# Side-chain replacements in a minibinder against a CdiI immunity protein

The target was a CdiI immunity protein domain-containing protein from Streptomycetaceae, possibly a single domain of it: MRGCDVPYHLRFFFEYGVDHTPLWPGPPAAPDVDSPYGSPCELERLPISPAIRAELERLCAWYQSSLDWDYPPDPSPWPAEQWELFGQQADAVLETLRHELGDGWVVMDLRKPS

The starting design was a 79-residue helical minibinder: SIKEKYKKYFKDWLIANGLSNKIPELVKQIEEIYDIIKEGVEKKADLADLKEDLLDKYPEIPEVFISLIILDVIKEHNQ

In silico complex, binder last:
């Protein structure tokens, strides 16, 4: 399909207020998508299994609970162990995602240390 | 306003983290970040690229503040 062409790029990171996908199209920019962050990738548009879609969605929703929405300057309600567990699960899903997408895709891990 | 809200939030965060001596410098950076985000949203910039550029330019600002400013500016813009 995309044999010798430049692979399609995705950027991987979790974002507050985006509870359903951690993927954004890398250059060039995708067309507008209704979201507070502009242009996230809707997971059903990707050639990935329903299992991976569900796991990505679960992690996004779970990530939202890492912020004190009542007063965001307060410390995260997550203890260090929960950040570690989240990171481990995010690492695992990223590995599986890269495997399912194959050589036609590059998933750039842009997560920042917590 | 969104700008004054996040200046206050970040000032509070700096105090709670023992960084009161950095308030003048870093609160000014919040003002700059807000202005950049406001302009970027008005010009329909790619917000993931914008956020990455801001994180690189302002390494002392916790990511959460940039994320929340973007979220609030988008919500205001879409009203």
């Amino acid at each position: 399909m995309r044999g010798c062409d430049v692979p399609y790029h995705l950027r991987f990171f979790f974002e507050y207020g985006v509870d359903h996908t951690p993927l954004w199209p890398g250059p060039p920019a995708a067309p507008d998508v209704d979201s507070p962050y502009g242009s996230p990738c809707e997971l059903e548009r990707l050639p990935i299994s329903p299992a991976i879609r569900a796991e990505l969605e679960r992690l996004c929703a779970w990530y939202q609970s890492s912020l004190d929405w009542d007063y965001p300057p307060d410390p995260s309600p997550w203890p260090a162990e929960q950040w570690e567990l989240f990171g481990q699960q995010a690492d695992a899903v990223l590995e599986t995602l890269r495997h399912e997408l194959g050589d036609g895709w590059v998933v750039m891990d842009l997560r920042k240390p917590s | 306003s969104i700008k004054e809200k996040y200046k206050k939030y970040f000032k509070d965060w700096l105090i709670a983290n023992g960084l009161s001596n950095k308030i003048p410098e870093l609160v000014k950076q919040i003002e700059e970040i807000y202005d950049i985000i406001k302009e970027g949203v008005e010009k329909k910039a790619d917000l993931a690229d914008l956020k990455e550029d801001l994180l690189d330019k302002y390494p002392e600002i916790p990511e959460v503040f940039i994320s929340l400013i973007i979220l609030d500016v988008i919500k205001e813009h879409n009203q």

The site lay mostly on target loops. Binder helix 1 rested against target Y71, P72 and P73, while helix 4 covered target Y16, L67 and W69. Helix 3 met target F13 and Y37 and formed salt bridges with target R11, E15 and K112.

All structures and binding outcomes here came from computation, and none was measured. Each mutant was made from the best design so far, called the incumbent, and compared with it.

## 1. L47W, E52Q, S67N and I74W

Carrying L47W, E52Q, S67N and I74W, the binder was predicted to bind far worse than the starting design. Originally, binder L47 lay against target Y37, binder E52 paired with target K112, and binder S67 hydrogen-bonded to target E15. Binder I74 had no lasting contact.

The mutant could not be placed reliably on the target. Removing a charge and enlarging interface side chains may have spoiled the fit, but no single replacement could be blamed. The starting design remained the incumbent.

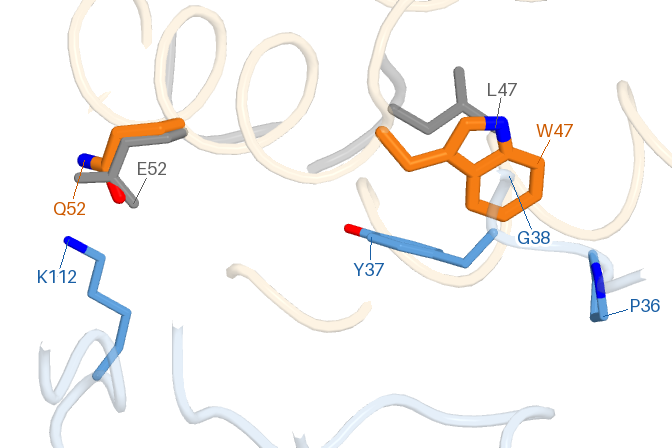
L47W and E52Q are laid onto the earlier design's pose, with old side chains in gray, new ones in orange, and target P36, Y37, G38 and K112 in blue. Only one of the repeated predictions is pictured each time, with dashes for its possible hydrogen bonds; some don't hold up in repeat predictions, and the text doesn't count them.

## 2. A48W

A48W produced tighter predicted binding, and this mutant became the incumbent. On helix 3, alanine had touched only target F13, whereas tryptophan also reached target R11 and L110. Its broad ring can cover both hydrophobic groups and the flat end of an arginine, which probably outweighed the loss of the salt bridge from binder D49 to target R11.

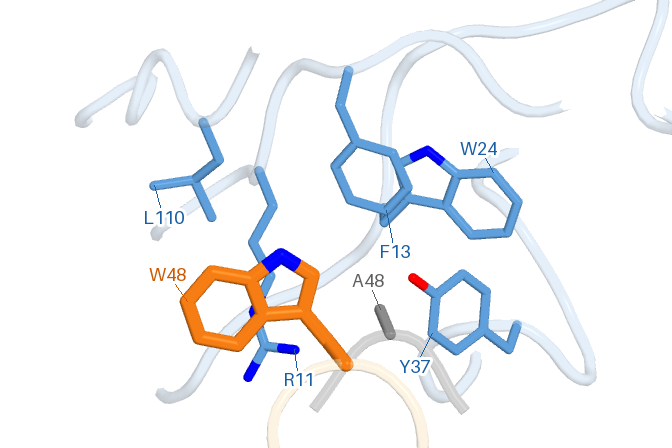
A48W is shown with target R11, F13, W24, Y37 and L110.

## 3. V64K

With V64K in place, the binder was expected to bind far better, and the replacement was carried forward. Valine on helix 4 had rested against target Y16. Lysine lay along target L67 and hydrogen-bonded to the backbone of target P72 and D74, while binder D12 and F65 gained contact with target P73.

Lysine combines a long hydrocarbon stem with a tip that donates hydrogen bonds. That likely suited a spot where a target leucine lay beside available backbone carbonyls.

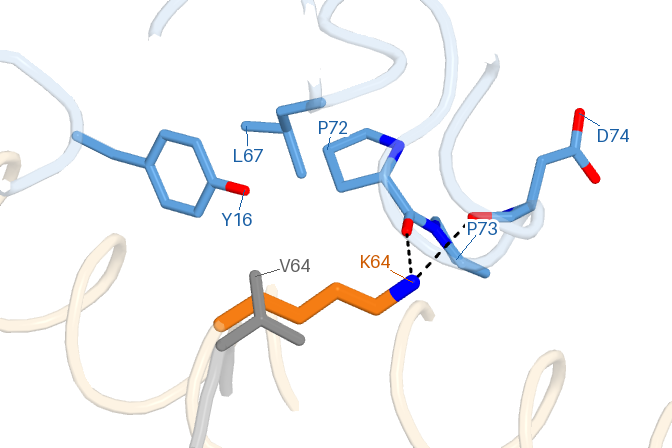
V64K is shown with target Y16, L67, P72, P73 and D74.

## 4. K8R, E52R, L68R and L71S

After K8R, E52R, L68R and L71S, the binder was modelled as holding the target far more loosely than the incumbent did. Binder L68 had nestled among target L67, W69 and P72, and binder L71 against target G17 and W69. Binder E52 had paired with target K112, while binder K8 only grazed target Y71.

No dependable pose emerged. Putting charged or polar groups into a hydrophobic patch was one plausible cause, and reversing the charge facing target K112 was another.

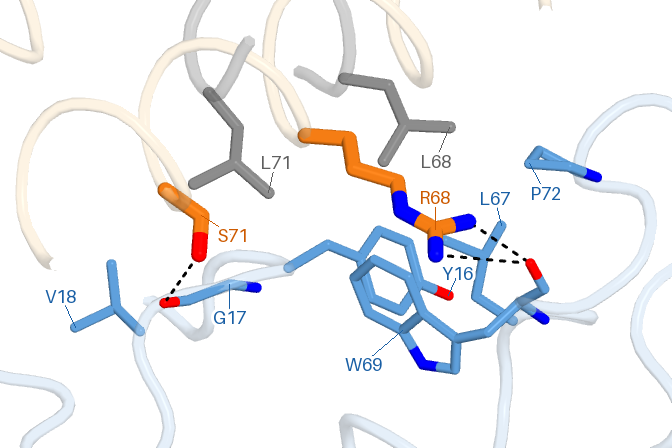
L68R and L71S are shown with target Y16, G17, V18, L67, W69 and P72.

## 5. S67K

For S67K, the computed result was a large loss of binding relative to the incumbent. Serine on helix 4 had hydrogen-bonded to target E15. Lysine formed a salt bridge there, leaned on target E15 and Y16, and hydrogen-bonded to target Y63 and the backbone of target F14.

Elsewhere, however, binder D12 lost contact with target P73, and binder L68 with target W69. Accommodating the longer side chain may have shifted the binder off those loop residues, so that richer local contacts came with a poorer overall fit.

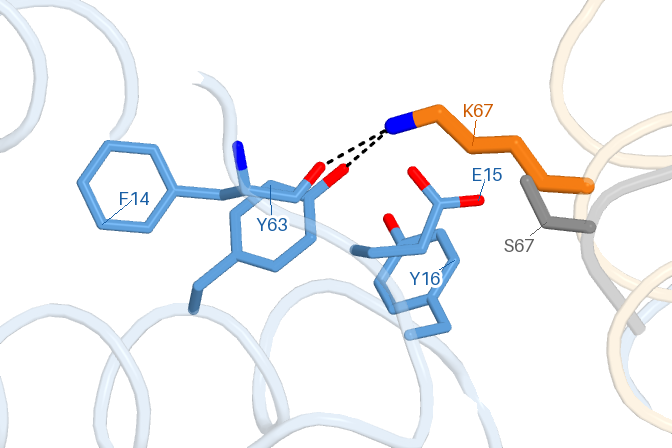
S67K is shown with target F14, E15, Y16 and Y63.

## 6. F10I, K44L, L47R and W48A

Carrying F10I, K44L, L47R and W48A, the binder improved in predicted binding and became the incumbent. Just beforehand, neither binder K44 nor L47 had a persistent contact. The new loop leucine met target Y37, and the new arginine lay against target W24, whose aromatic ring could suit a positive side chain.

The return to alanine left binder position 48 touching only target F13, and binder K51 added packing against target E15. Binder position 10 stayed off the interface. The new contacts may have compensated for the lost tryptophan, but the four contributions could not be separated.

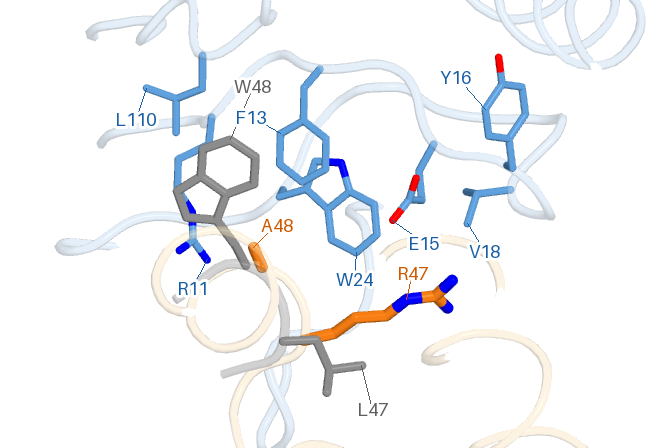
W48A and L47R are shown with target residues including R11, F13, W24 and L110.

## 7. K57E

K57E produced predicted binding roughly equivalent to the incumbent's and was not kept. Neither lysine nor glutamate engaged the target from this helix 3 position, which probably explained why even a charge reversal mattered little.

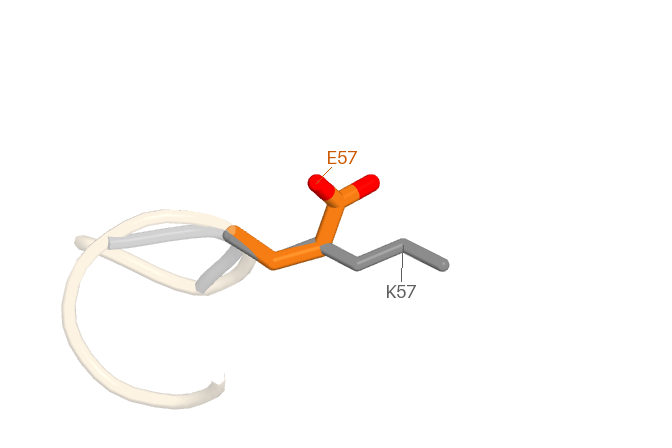
K57E is shown with no target residue near enough to be drawn.

## 8. A48L

With A48L in place, the binder was expected to bind about as well as before, so alanine stayed. Leucine kept the contact with target F13 and added target R11 and W24, while binder K51 also reached target F13. The contacts did not explain why added bulk brought no gain here, although both the side chain and its neighbors differed from those in mutant 2.

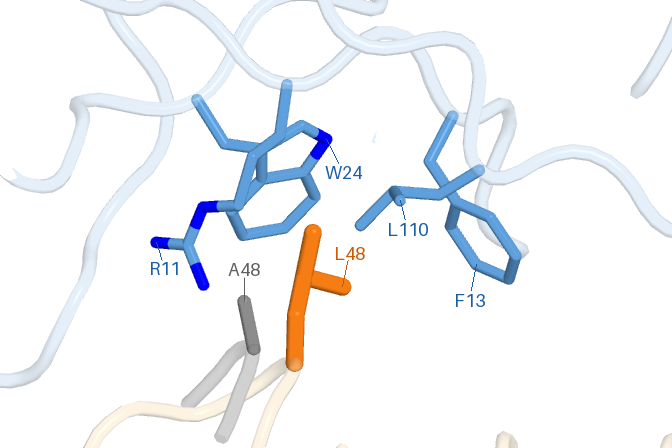
A48L is shown with target R11, F13, W24 and L110.

## 9. Y9V, D12Y, L44I and R47M

After Y9V, D12Y, L44I and R47M, the binder's predicted hold was far looser than the incumbent's. Binder Y9 had spanned target Y71, P72 and P73, but valine reached only P73. Tyrosine at binder position 12 lost aspartate's hydrogen bond to target Y71 and merely brushed that loop.

Binder I44 gave up leucine's contact with target Y37, and binder M47 left target W24, only skimming target Y37. Contacts thinned at all four positions, so the penalty may have been shared.

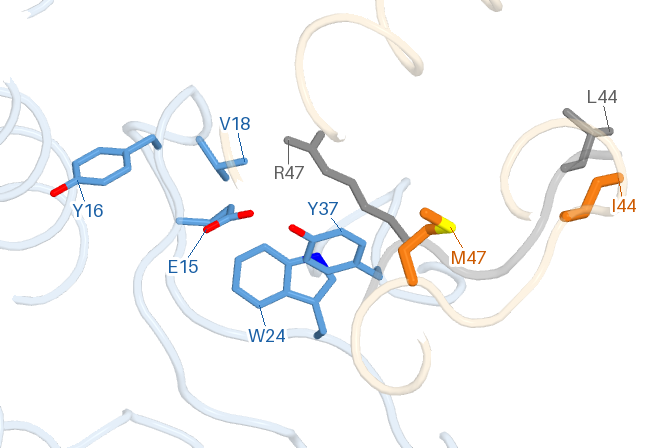
R47M and L44I are shown with target E15, Y16, V18, W24 and Y37.

## 10. V41E

For V41E, computed binding came out level with the incumbent, which was retained. Valine on helix 2 had scarcely reached target Y37, and glutamate made no stable contact. There was apparently little to lose at this edge of the interface.

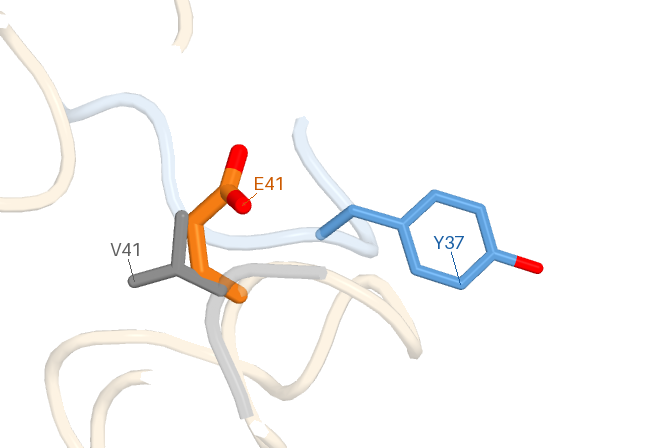
V41E is shown with target Y37.

## 11. K8I, Y9W, V41Y and K64I

Carrying K8I, Y9W, V41Y and K64I, the binder was greatly impaired in predicted binding. Binder W9 retained tyrosine's contacts, and binder Y41 settled against target Y37, but binder I8 lost the hydrogen bond that lysine by then made to target Y71.

Binder I64 touched target Y16 and L67, as the incumbent's lysine did, but could not hydrogen-bond to the backbone of target P72 and D74. Binder D12 also lost target P73, and binder F65 lost target P72. In light of mutant 3, K64I was a likely contributor, though it was not tested alone.

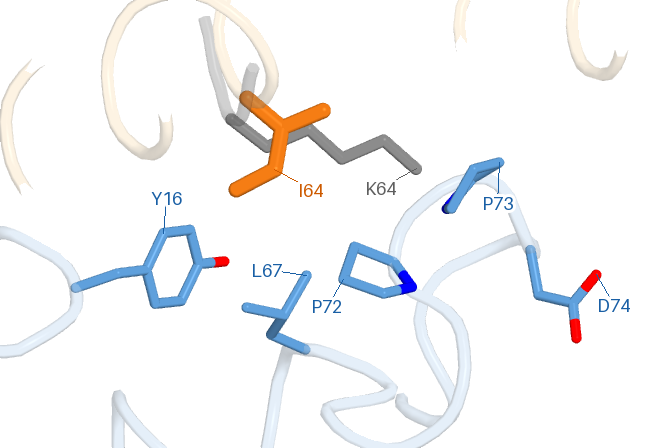
K64I is shown with target Y16, L67, P72, P73 and D74.

## 12. V41I

After V41I, the binder was modelled as holding on about as tightly as the incumbent, and valine stayed. Despite its extra carbon, isoleucine did not turn valine's glancing touch on target Y37 into a lasting contact.

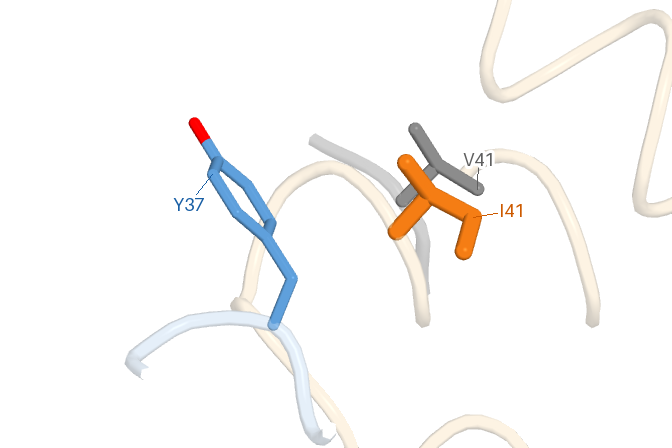
V41I is shown with target Y37.

## 13. V41A

For V41A, the prediction was near parity in binding, leaving the incumbent in place. Alanine lost the faint contact with target Y37. With smaller, larger and charged replacements all tolerated, binder position 41 seemed to contribute little.

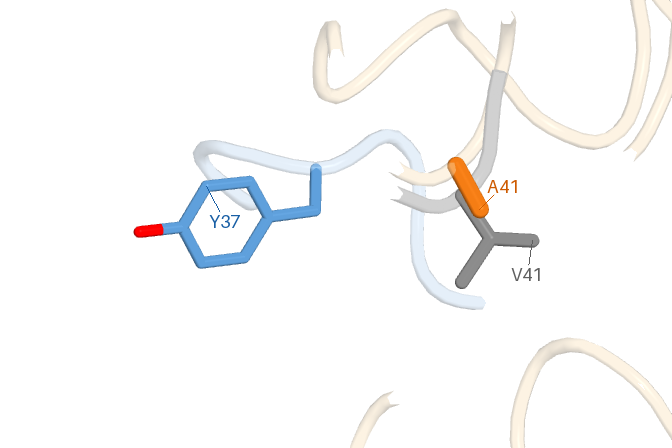
V41A is shown with target Y37.

## 14. A45F

With A45F, predicted binding was essentially unchanged, and the replacement was not kept. From this binder loop, phenylalanine only grazed target Y37, as alanine had. Binder R47 gained contact with that tyrosine without evident benefit. Placing one aromatic residue near another was apparently not enough to make them pack.

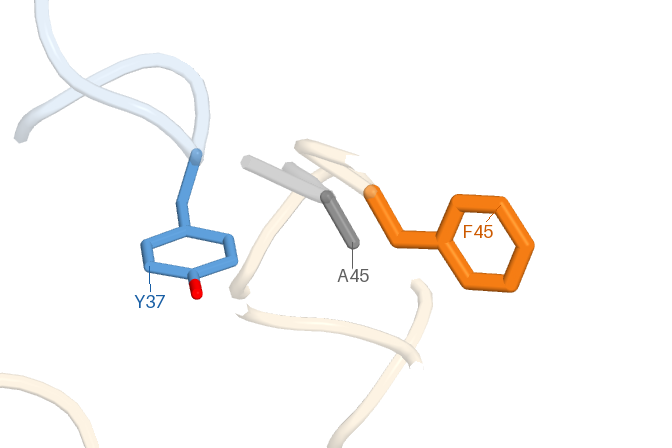
A45F is shown with target Y37.

## 15. Y9D, E25K, R47Y and L68G

Together, Y9D, E25K, R47Y and L68G produced far looser predicted binding. In the incumbent, binder Y9 covered target Y71, P72 and P73, binder L68 met target L67, W69 and P72, and binder R47 rested on target W24. Binder E25 had no regular partner.

The mutant's placement was too uncertain to assign contacts. Stripping away the tyrosine ring and the leucine side chain probably removed important packing, and glycine may also have loosened helix 4.

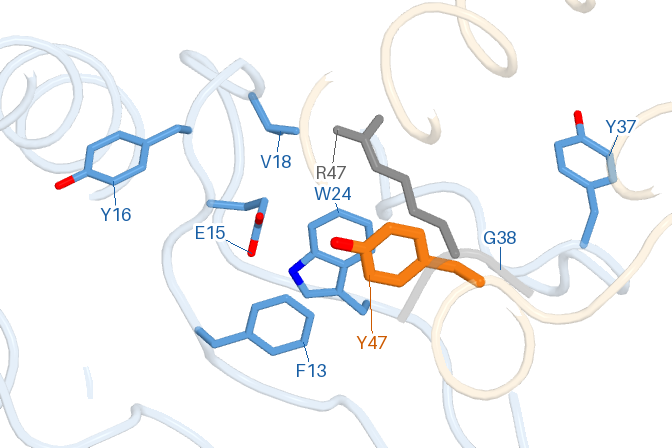
R47Y is shown with target residues including F13, V18, W24 and Y37.

## 16. W13Y, L19K, L44K and V73I

With W13Y, L19K, L44K and V73I in place, the binder was expected to bind much like the incumbent, and none was carried forward. Binder Y13 only brushed target P73, where tryptophan had packed, and binder K44 lost leucine's contact with target Y37. Binder positions 19 and 73 stayed off the interface. Both weakened contacts seemed dispensable, although opposing effects could have cancelled.

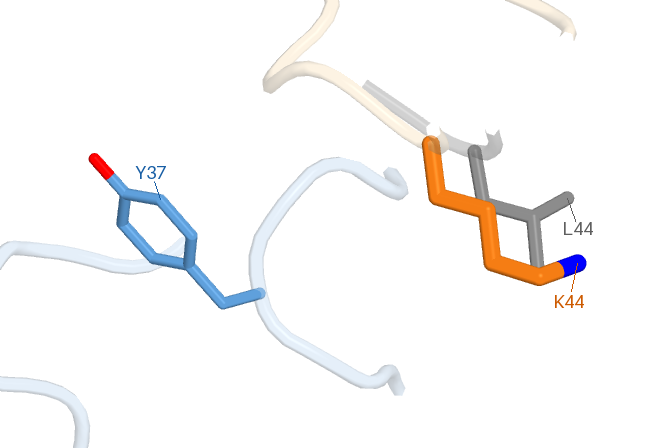
L44K is shown with target Y37.

## 17. L68P

After L68P, the binder was predicted to hold the target far more loosely, and leucine stayed. It had fitted against target L67, W69 and P72, whereas the proline mutant had no reliable pose. Proline lacks both leucine's reach and the backbone hydrogen that a helix needs, so lost packing, a distorted helix 4, or both could have been responsible.

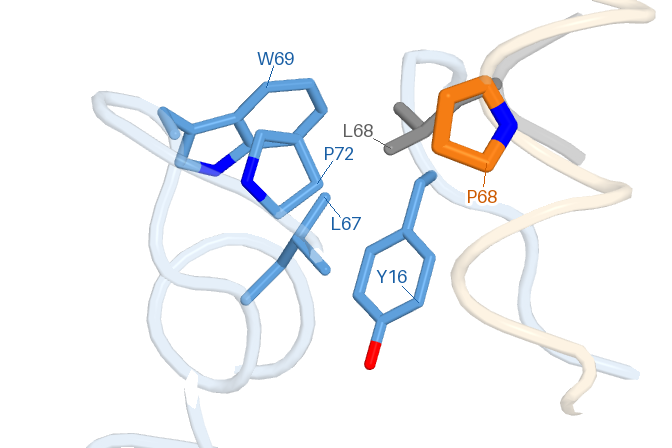
L68P is shown with target Y16, L67, W69 and P72.

## What the target favored

The best design overall was mutant 6, which differed from the start by F10I, K44L, L47R and V64K: SIKEKYKKYIKDWLIANGLSNKIPELVKQIEEIYDIIKEGVEKLADRADLKEDLLDKYPEIPEKFISLIILDVIKEHNQ

It was predicted to bind far better than the start, and its interface was modelled with confidence.

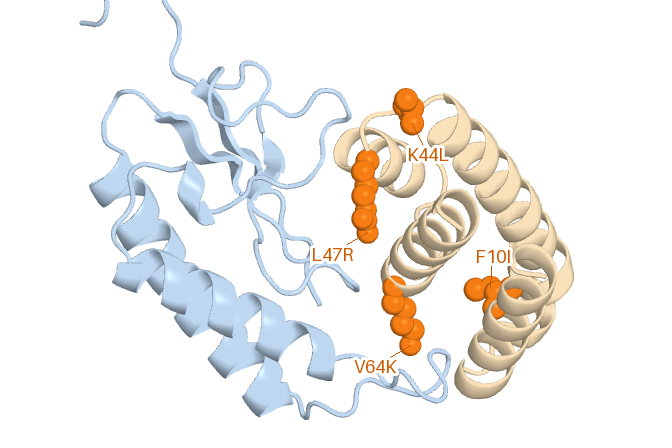
The final complex is shown with the target in pale blue, the binder in pale orange, and side chains that differ from the start as orange spheres.

The predictions favored a close fit to the target loop from L67 to D74. The clearest preference was for lysine at binder position 64, able both to pack and to donate hydrogen bonds to the target backbone. Leucine at binder position 68 suited the neighboring hydrophobic patch. Support for an aromatic residue at binder position 9, aspartate at 12 and leucine at 71 came only from combined replacements. At binder position 67, a small serine facing target E15 fared far better than lysine.

Across the rest of the site, the best design kept acidic D46 and D49 beside target R11, acidic E52 beside target K112, and basic K51 beside target E15. Binder R47 lay on target W24, with either alanine or leucine acceptable at binder position 48, where tryptophan had helped in an earlier setting. Binder positions 41, 45 and 57 tolerated every single replacement tried.

The predictions argued against proline at binder position 68 and against combinations that stripped hydrophobic side chains from helix 4 or removed hydrogen bonds to the target loop. They also disfavored gaining local contacts at the expense of packing against that loop.